# Reviewing a minibinder against a Lachnospiraceae nucleotidyltransferase domain

The binder covers a broad, chemically mixed surface on a nucleotidyltransferase domain-containing protein from Lachnospiraceae. On one side, a helix near the C-terminus of the target sequence offers a tryptophan and several basic residues. Acidic strands and a polar loop continue the surface, and another helix exposes a phenylalanine and a histidine.

Target sequence: MIYMELVDLMMYNGRGERMNIGVDIDEVRDWILDIIEDAGFDSTEFSYVGIRAYGSRVNGTATEDSDLDILVEYEGTAREDDIFNVLHEEKRWMNGVLLDINPIKAECSGTIEEYLHRCDDNWKEQTRRVHRGR

Starting binder, 70 residues: QPLPFLHSPRESYQFMKEVLRRVIEEDDEDAMEIFELDLPYFREYLPPDEYLEAYERYLAYKAARAARRQ

The predicted pose of the binder on its target:
Amino acid sequence: MIYMELVDLMMYNGRGERMNIGVDIDEVRDWILDIIEDAGFDSTEFSYVGIRAYGSRVNGTATEDSDLDILVEYEGTAREDDIFNVLHEEKRWMNGVLLDINPIKAECSGTIEEYLHRCDDNWKEQTRRVHRGR
Amino acid sequence: QPLPFLHSPRESYQFMKEVLRRVIEEDDEDAMEIFELDLPYFREYLPPDEYLEAYERYLAYKAARAARRQ
């Protein structure tokens, strides 16, 4: 069994031909770091900690048109919103997959694991909001 | 009423995307209700092209869902 170091995609072109498209998480990390460096952030401002693919391509609900959700954790003085704006200045594609990159730092949004846990809790609160309004 | 937990463009964008994902990929009826409830917020606080793209995806989903139930 091949361990999933890549996100493998199955998609069909306009002629019905099956295509395998993989995204290498290490290549995504390197691209993110290049984007951040090119934007002028130094290691005091942005110091890489970790990366995680999450969302529908990890939990099995993705379609061929789904983007790839990427969580990148860093440390440093750069504000999360400033990093977000740089990463979202234009759409970012790798091998035909749209990347949706969410930068966080522990002192603001938590570690990767803490952030993902809180997202789940926030969703539960939103469902209660609509149920209370019924 | 404003969404009290959304304080930035990043948070607003991520919330809209997660709601829409649950609608389209999971047929989540609570997510459909949340999306419709929060439409005025999305229209006001997100870039117009992001809002329109999301709304059009939602409408396409609703039409496809209705067609499946005939």

All structures and binding effects here come from computational prediction, so they are plausible estimates rather than measurements.

In the starting design, binder helix 1 reaches target F84, the acidic group of D67, D69 and D100, and W123. Helix 2 follows the target from W123 to R134, and helix 3 adds a salt bridge to target K91. Each variant is built on and compared with the current lead, initially the starting design.

## I34E

Binder I34, in helix 2, rests against target W123, Q126 and V130. Were the binder to take on I34E, the predicted result would be a large loss of binding. The variant cannot be placed reliably on the target, probably because a carboxylate is costly to bury against this largely nonpolar patch.

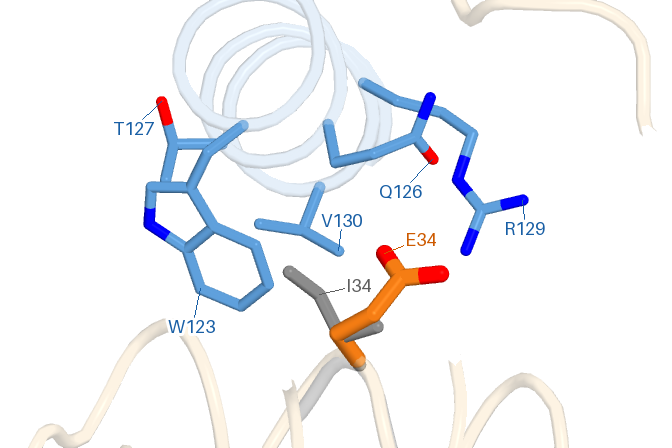
I34E laid onto the earlier pose, with the old side chain gray, the new one orange, and target W123, Q126 and V130 among the residues in blue. Each close-up shows one of several predicted models, with close polar atoms joined by dashes; the text follows the consensus of the predictions, so the two can differ.

## R21Q

Binder R21, in helix 1, touches target S56 and hydrogen-bonds to T61. R21Q, compared with the current lead, is predicted to reduce affinity. No dependable binding geometry emerges. Glutamine may lack the reach, or the positive charge, that suits this acidic region.

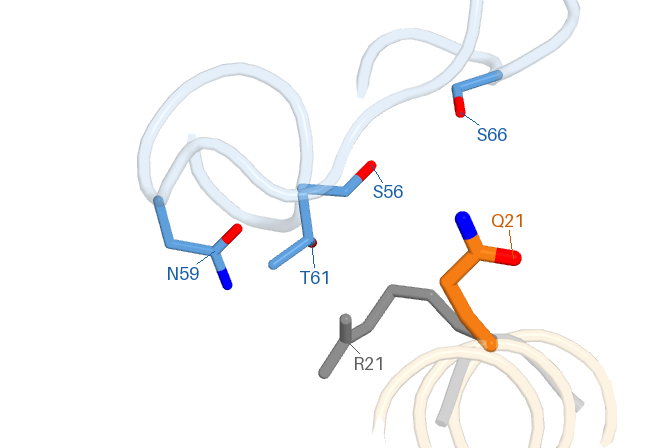
R21Q laid onto the earlier pose, near target S56, N59, T61 and S66.

## E25Q

Binder E25, late in helix 1, hydrogen-bonds to target S56 and S66. With E25Q in place, the modelled binder appears to outbind the current lead, and the mutation is carried forward.

Q25 keeps the bond to target S66 and meets T63, while binder L6 and H7 gain contacts with target N122 and R118, respectively. The target loop here carries E64, D65 and D67, so a neutral amide plausibly relieves repulsion while still hydrogen-bonding.

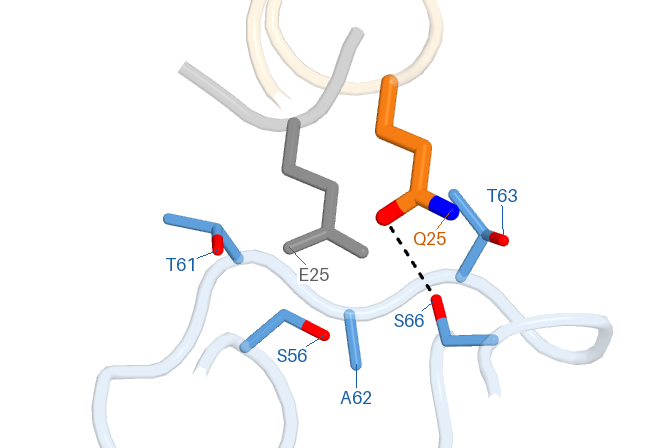
E25Q beside target S56, T61, T63 and S66.

## R10K+E18R

In helix 1, binder R10 forms a salt bridge with target D81 and a hydrogen bond with N102, while binder E18 grazes target W123. Adopting R10K+E18R would be expected to weaken binding.

The binder shifts. K10 pairs with target E80 and touches F84 and P103, and R18 meets target C119 and pairs with D120. The contacts recently gained by binder L6 and H7 disappear. This variant alone cannot assign the loss to either mutation.

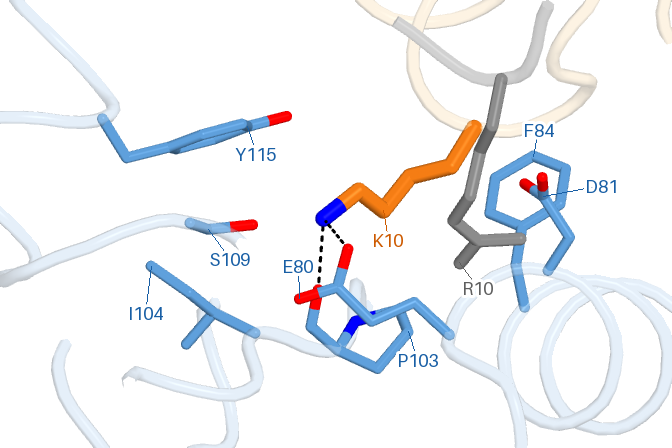
R10K in the double variant, with target E80, D81, F84 and P103.

## L6I+E18N

Binder L6, in the N-terminal loop, contacts target N122, and binder E18 lies at the edge of target W123. Relative to the current lead, L6I+E18N is predicted to lower affinity.

I6 has no lasting contact, N18 only brushes target C119 and W123, and binder H7 loses target C108 and R118. A loosened N-terminal loop could be responsible, though the two mutations are not separated.

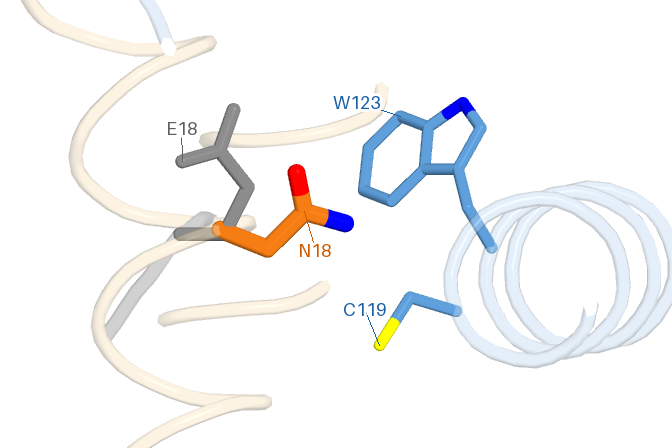
E18N near target C119 and W123.

## R10K

This variant changes only binder R10, the partner of target D81 and N102. With R10K in place, the binder appears in the prediction to underperform the current lead.

K10 pairs with target E80 and hydrogen-bonds to N102 and the P103 backbone. Since the charge is conserved, the site may prefer arginine's broad, flat guanidinium group to lysine's compact amine.

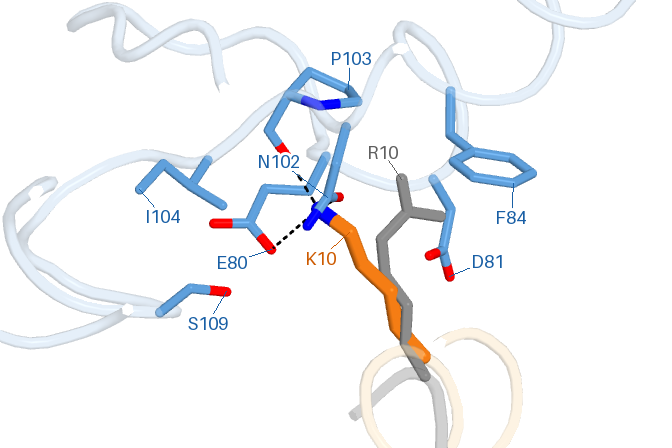
R10K among target E80, D81, N102 and P103.

## E18R

Binder E18, only marginally in contact with target W123, here reverses its charge on its own. Were the binder to carry E18R, the computed result would be weaker binding.

R18 lies against target W123, and that closer contact does not explain the loss. Each half of R10K+E18R is therefore unfavorable by itself.

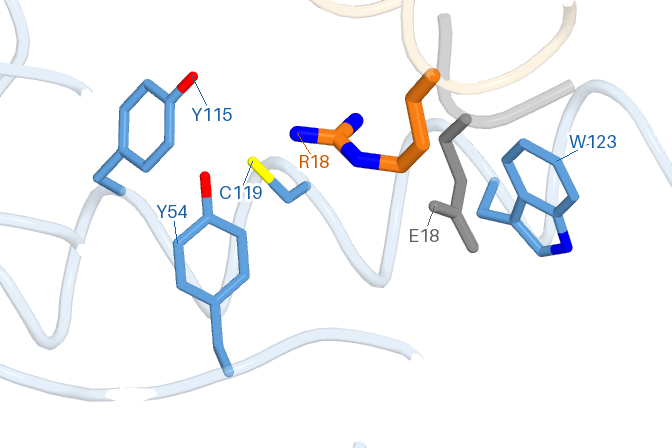
E18R with target Y54, Y115, C119 and W123.

## P9I+V19A

Binder P9, at the start of helix 1, has no stable target contact, while V19 sits against target W123. P9I+V19A is predicted to enhance affinity over the current lead, and both mutations join E25Q.

The pose shifts. I9 rests on target D81 and F84, and its backbone hydrogen-bonds to D81. A19 still touches target W123, and binder F5 now meets target N122 and Q126. Replacing proline frees a backbone NH, and alanine may let the helix settle differently around the tryptophan, but the gain so far belongs to the pair.

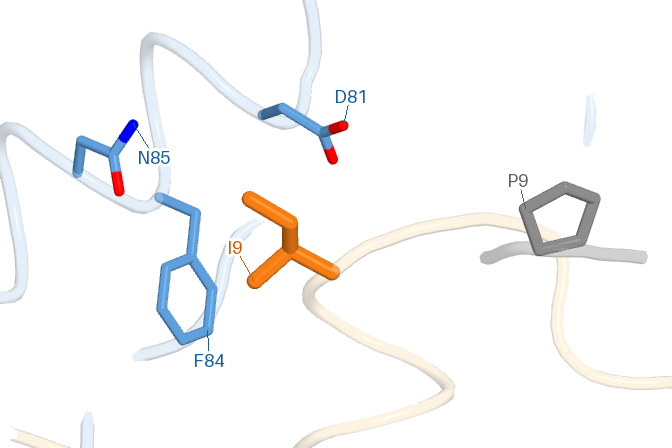
P9I, with the old binder laid onto the new pose, beside target D81, F84 and N85.

## R10K on the P9I+V19A background

Binder R10 now pairs with target E80, lies against I104 and Y115, and hydrogen-bonds to Y115 and the P103 backbone. With R10K, the modelled binder falls far short of the current lead.

K10 keeps the salt bridge and backbone bond, but hydrogen-bonds to target S109 instead of Y115. Lysine is disfavored in both poses, suggesting that arginine's shape and spread of hydrogen-bond donors matter beyond its charge.

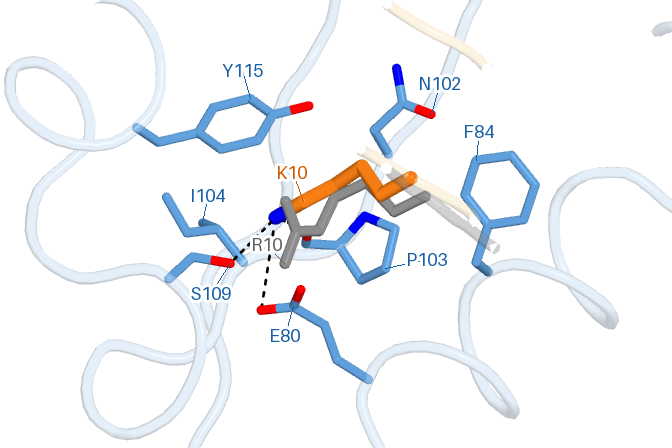
R10K with target E80, P103, I104, S109 and Y115.

## A19V

Binder A19 contacts target W123, and this variant restores valine while keeping I9. Taking on A19V would bring a large predicted loss of binding.

V19 still touches target W123, but the binder moves and I9 loses target D81. The small side chain thus matters in this background, perhaps because a branched one levers the start of the helix away from its partners.

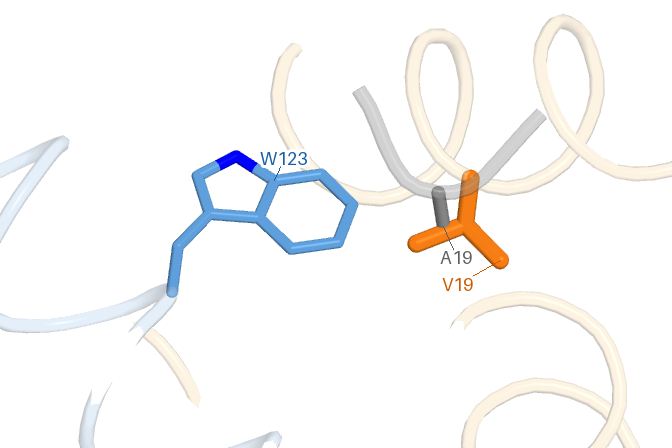
A19V against target W123.

## E33D

Binder E33, in helix 2, touches target V130 and forms a salt bridge with R134. E33D, set against the current lead, is predicted to reduce affinity sharply.

D33 retains both contacts, yet distant hydrogen bonds from binder S8 and I9 to target E80 and D81 vanish. Holding the salt bridge with a shorter side chain may tug the binder out of position, although the local contacts offer no explanation.

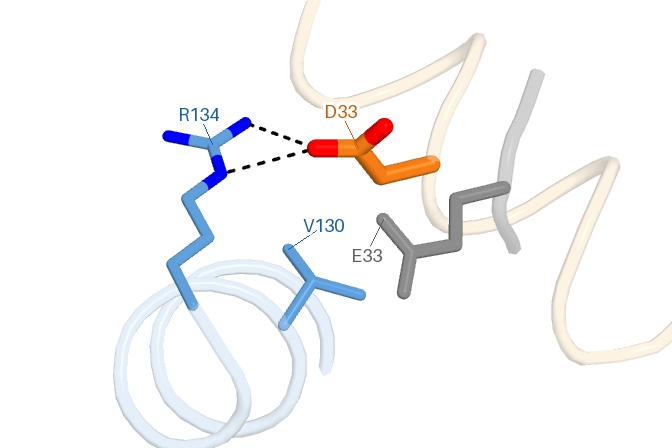
E33D beside target V130 and R134.

## Y13I+P47R

Binder Y13, in helix 1, spans target F84, H88, D100 and N102 and hydrogen-bonds to D100. Binder P47, in a loop, also touches target F84. With Y13I+P47R in place, the binder is expected to trail the current lead by a wide margin.

Neither new residue holds a target contact, and the pose changes. Losing the tyrosine ring and hydroxyl is a plausible cause, but P47R may contribute too.

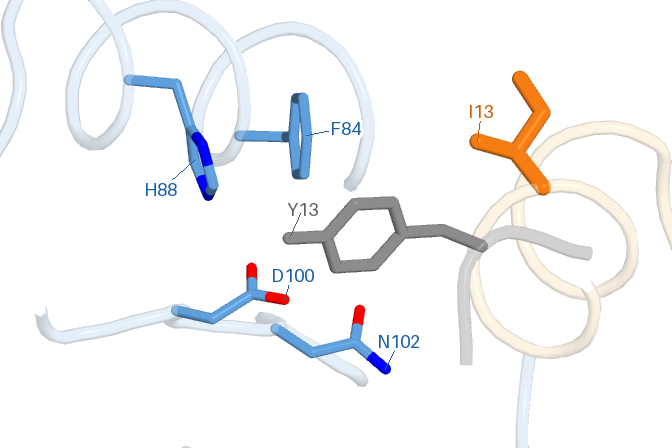
Y13I with target F84, H88, D100 and N102.

## K17Q

Binder K17, midway along helix 1, forms salt bridges with target D67 and D100. Were it changed by K17Q, predicted binding would drop steeply. The variant has no convincing placement on the target. These clustered carboxylates probably need a positive partner, which glutamine cannot supply.

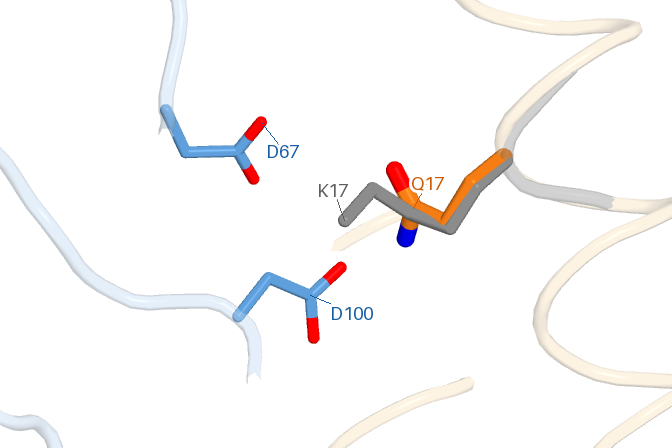
K17Q laid onto the earlier pose, facing target D67 and D100.

## R22K

Binder R22, in helix 1, lies against target W123. Compared with the current lead, R22K is computed to weaken binding.

K22 still touches the tryptophan, while binder E50 loses its packing against target H88. Arginine's flat cationic group may suit the indole ring better, though the contacts do not establish this.

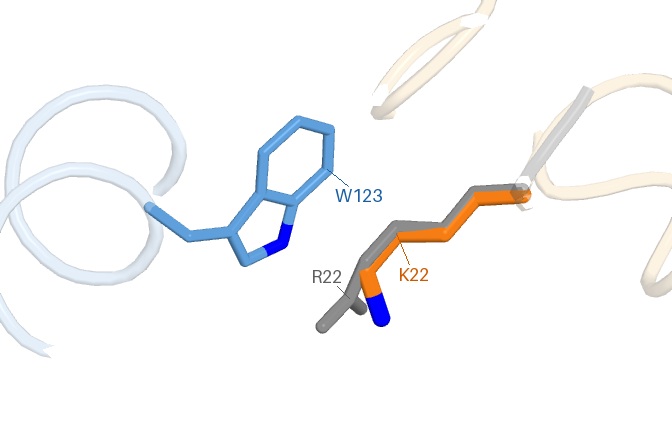
R22K next to target W123.

## A19V+D38M

Binder A19 touches target W123, and D38 in binder helix 2 pairs with target R129. With A19V+D38M, the binder appears in the model to perform far below the current lead.

No trustworthy pose results. Removing a salt bridge could hurt, but A19V is already strongly unfavorable alone, so the effect of D38M remains unknown.

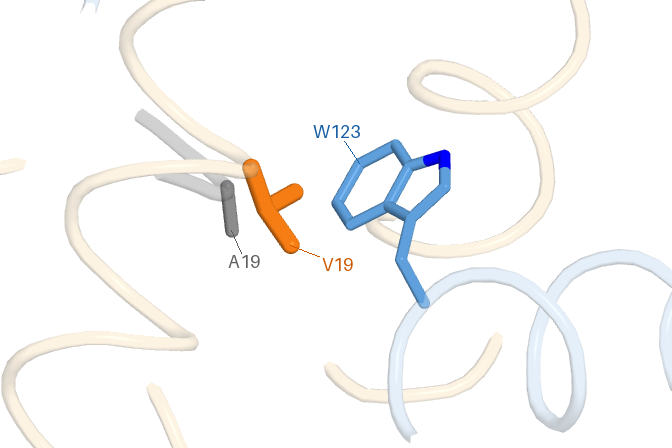
A19V in the double variant, with target W123.

## E50L

Binder E50, in helix 3, touches and hydrogen-bonds to target H88. Were the binder to adopt E50L, the expected result would be improved binding. This variant becomes the current lead.

L50 covers both target F84 and H88, and binder K17 regains a salt bridge to target D69. Binder Y13 gives up target H88, and binder P47 gives up target F84. Nonpolar packing across the two rings is probably worth more than the former hydrogen bond.

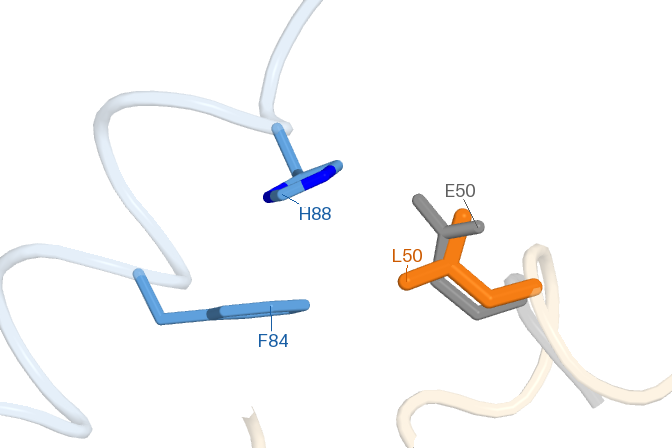
E50L beside target F84 and H88.

## L50M

Binder L50 sits across target F84 and H88. L50M is predicted to reduce affinity relative to the current lead.

M50 reaches the same two rings, so the contacts do not account for the difference. Leucine's branched shape may fit better, or the more flexible methionine may cost more to immobilize.

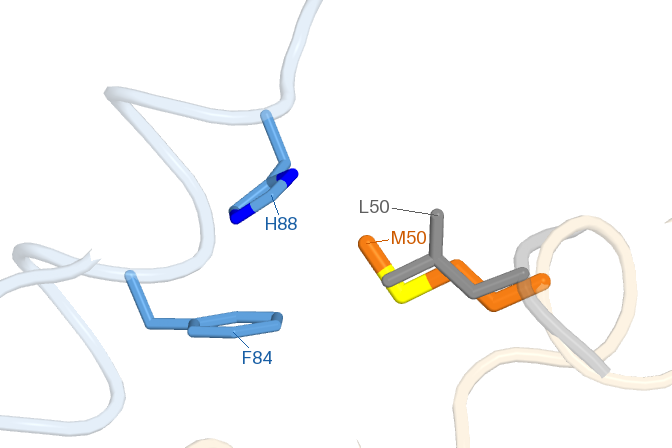
L50M beside target F84 and H88.

## S8N

Binder S8, just before helix 1, only skims target E80 and D81. With S8N in place, the modelled binder roughly matches the current lead, and serine is retained.

N8 hydrogen-bonds to target E80. Such a bond may do little more than replace bonds to water.

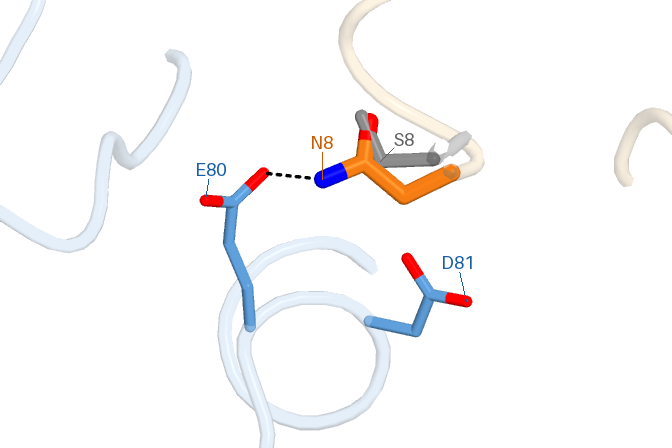
S8N near target E80 and D81.

## L3A

Binder L3, in the N-terminal loop, makes glancing contact with target Q126 and R129. Taking on L3A would leave predicted binding about the same, and the current lead stays.

A3 just reaches target Q126. The backbone of binder Q1 gains a hydrogen bond to target R129, while binder F5 loses target Q126. The leucine seems to contribute little at this edge.

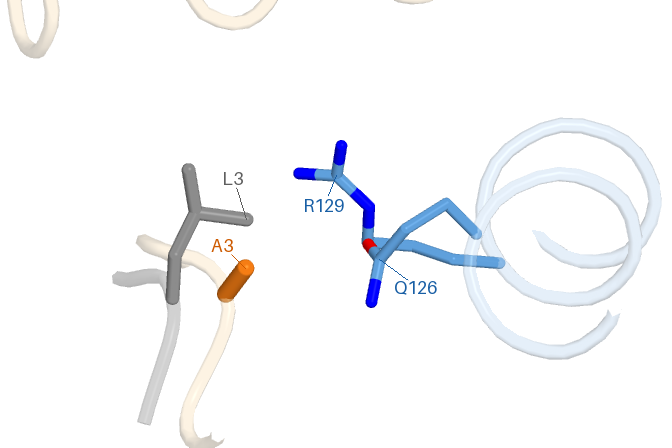
L3A near target Q126 and R129.

## The combined design: P9I+V19A+E25Q+E50L

The best design overall carries these four mutations. It is predicted to bind far better than the starting design, and its interface is modelled with confidence.

Final binder: QPLPFLHSIRESYQFMKEALRRVIQEDDEDAMEIFELDLPYFREYLPPDLYLEAYERYLAYKAARAARRQ

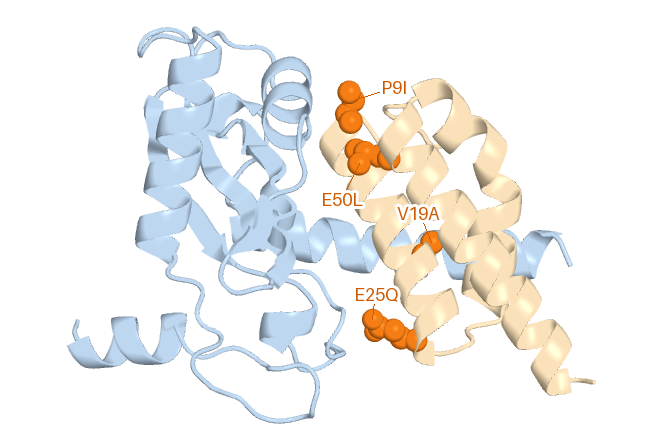
The whole final complex, with the target pale blue, the binder pale orange, and the side chains changed by P9I+V19A+E25Q+E50L as orange spheres.

## What this target wants from a binder

Around target W123, the predictions favor closely fitted side chains: nonpolar isoleucine at binder position 34, arginine at 22, and a small alanine at 19, at least alongside I9. At target F84 and H88, they favor leucine at binder position 50 over glutamate or methionine. Binder I9 and Y13 also cover target F84, although their individual contributions are not isolated.

Charge should complement the target locally. The favored binder has lysine at 17 for target D67, D69 and D100, arginine at 10 for the site between target E80 and Y115, and arginine at 21 with neutral glutamine at 25 toward the acidic loop. Binder E33 pairs with target R134 and seems to need glutamate's full length. Binder D30, D38 and E53 also form salt bridges, whose separate value is untested.

The predictions argue against a carboxylate at binder position 34, glutamine at 17 or 21, valine at 19 in the final pose, and arginine at 18. Even the conservative R10K, R22K, E33D and L50M lower computed affinity while keeping similar contacts. Binder loop positions 3 and 8 appear more tolerant of change.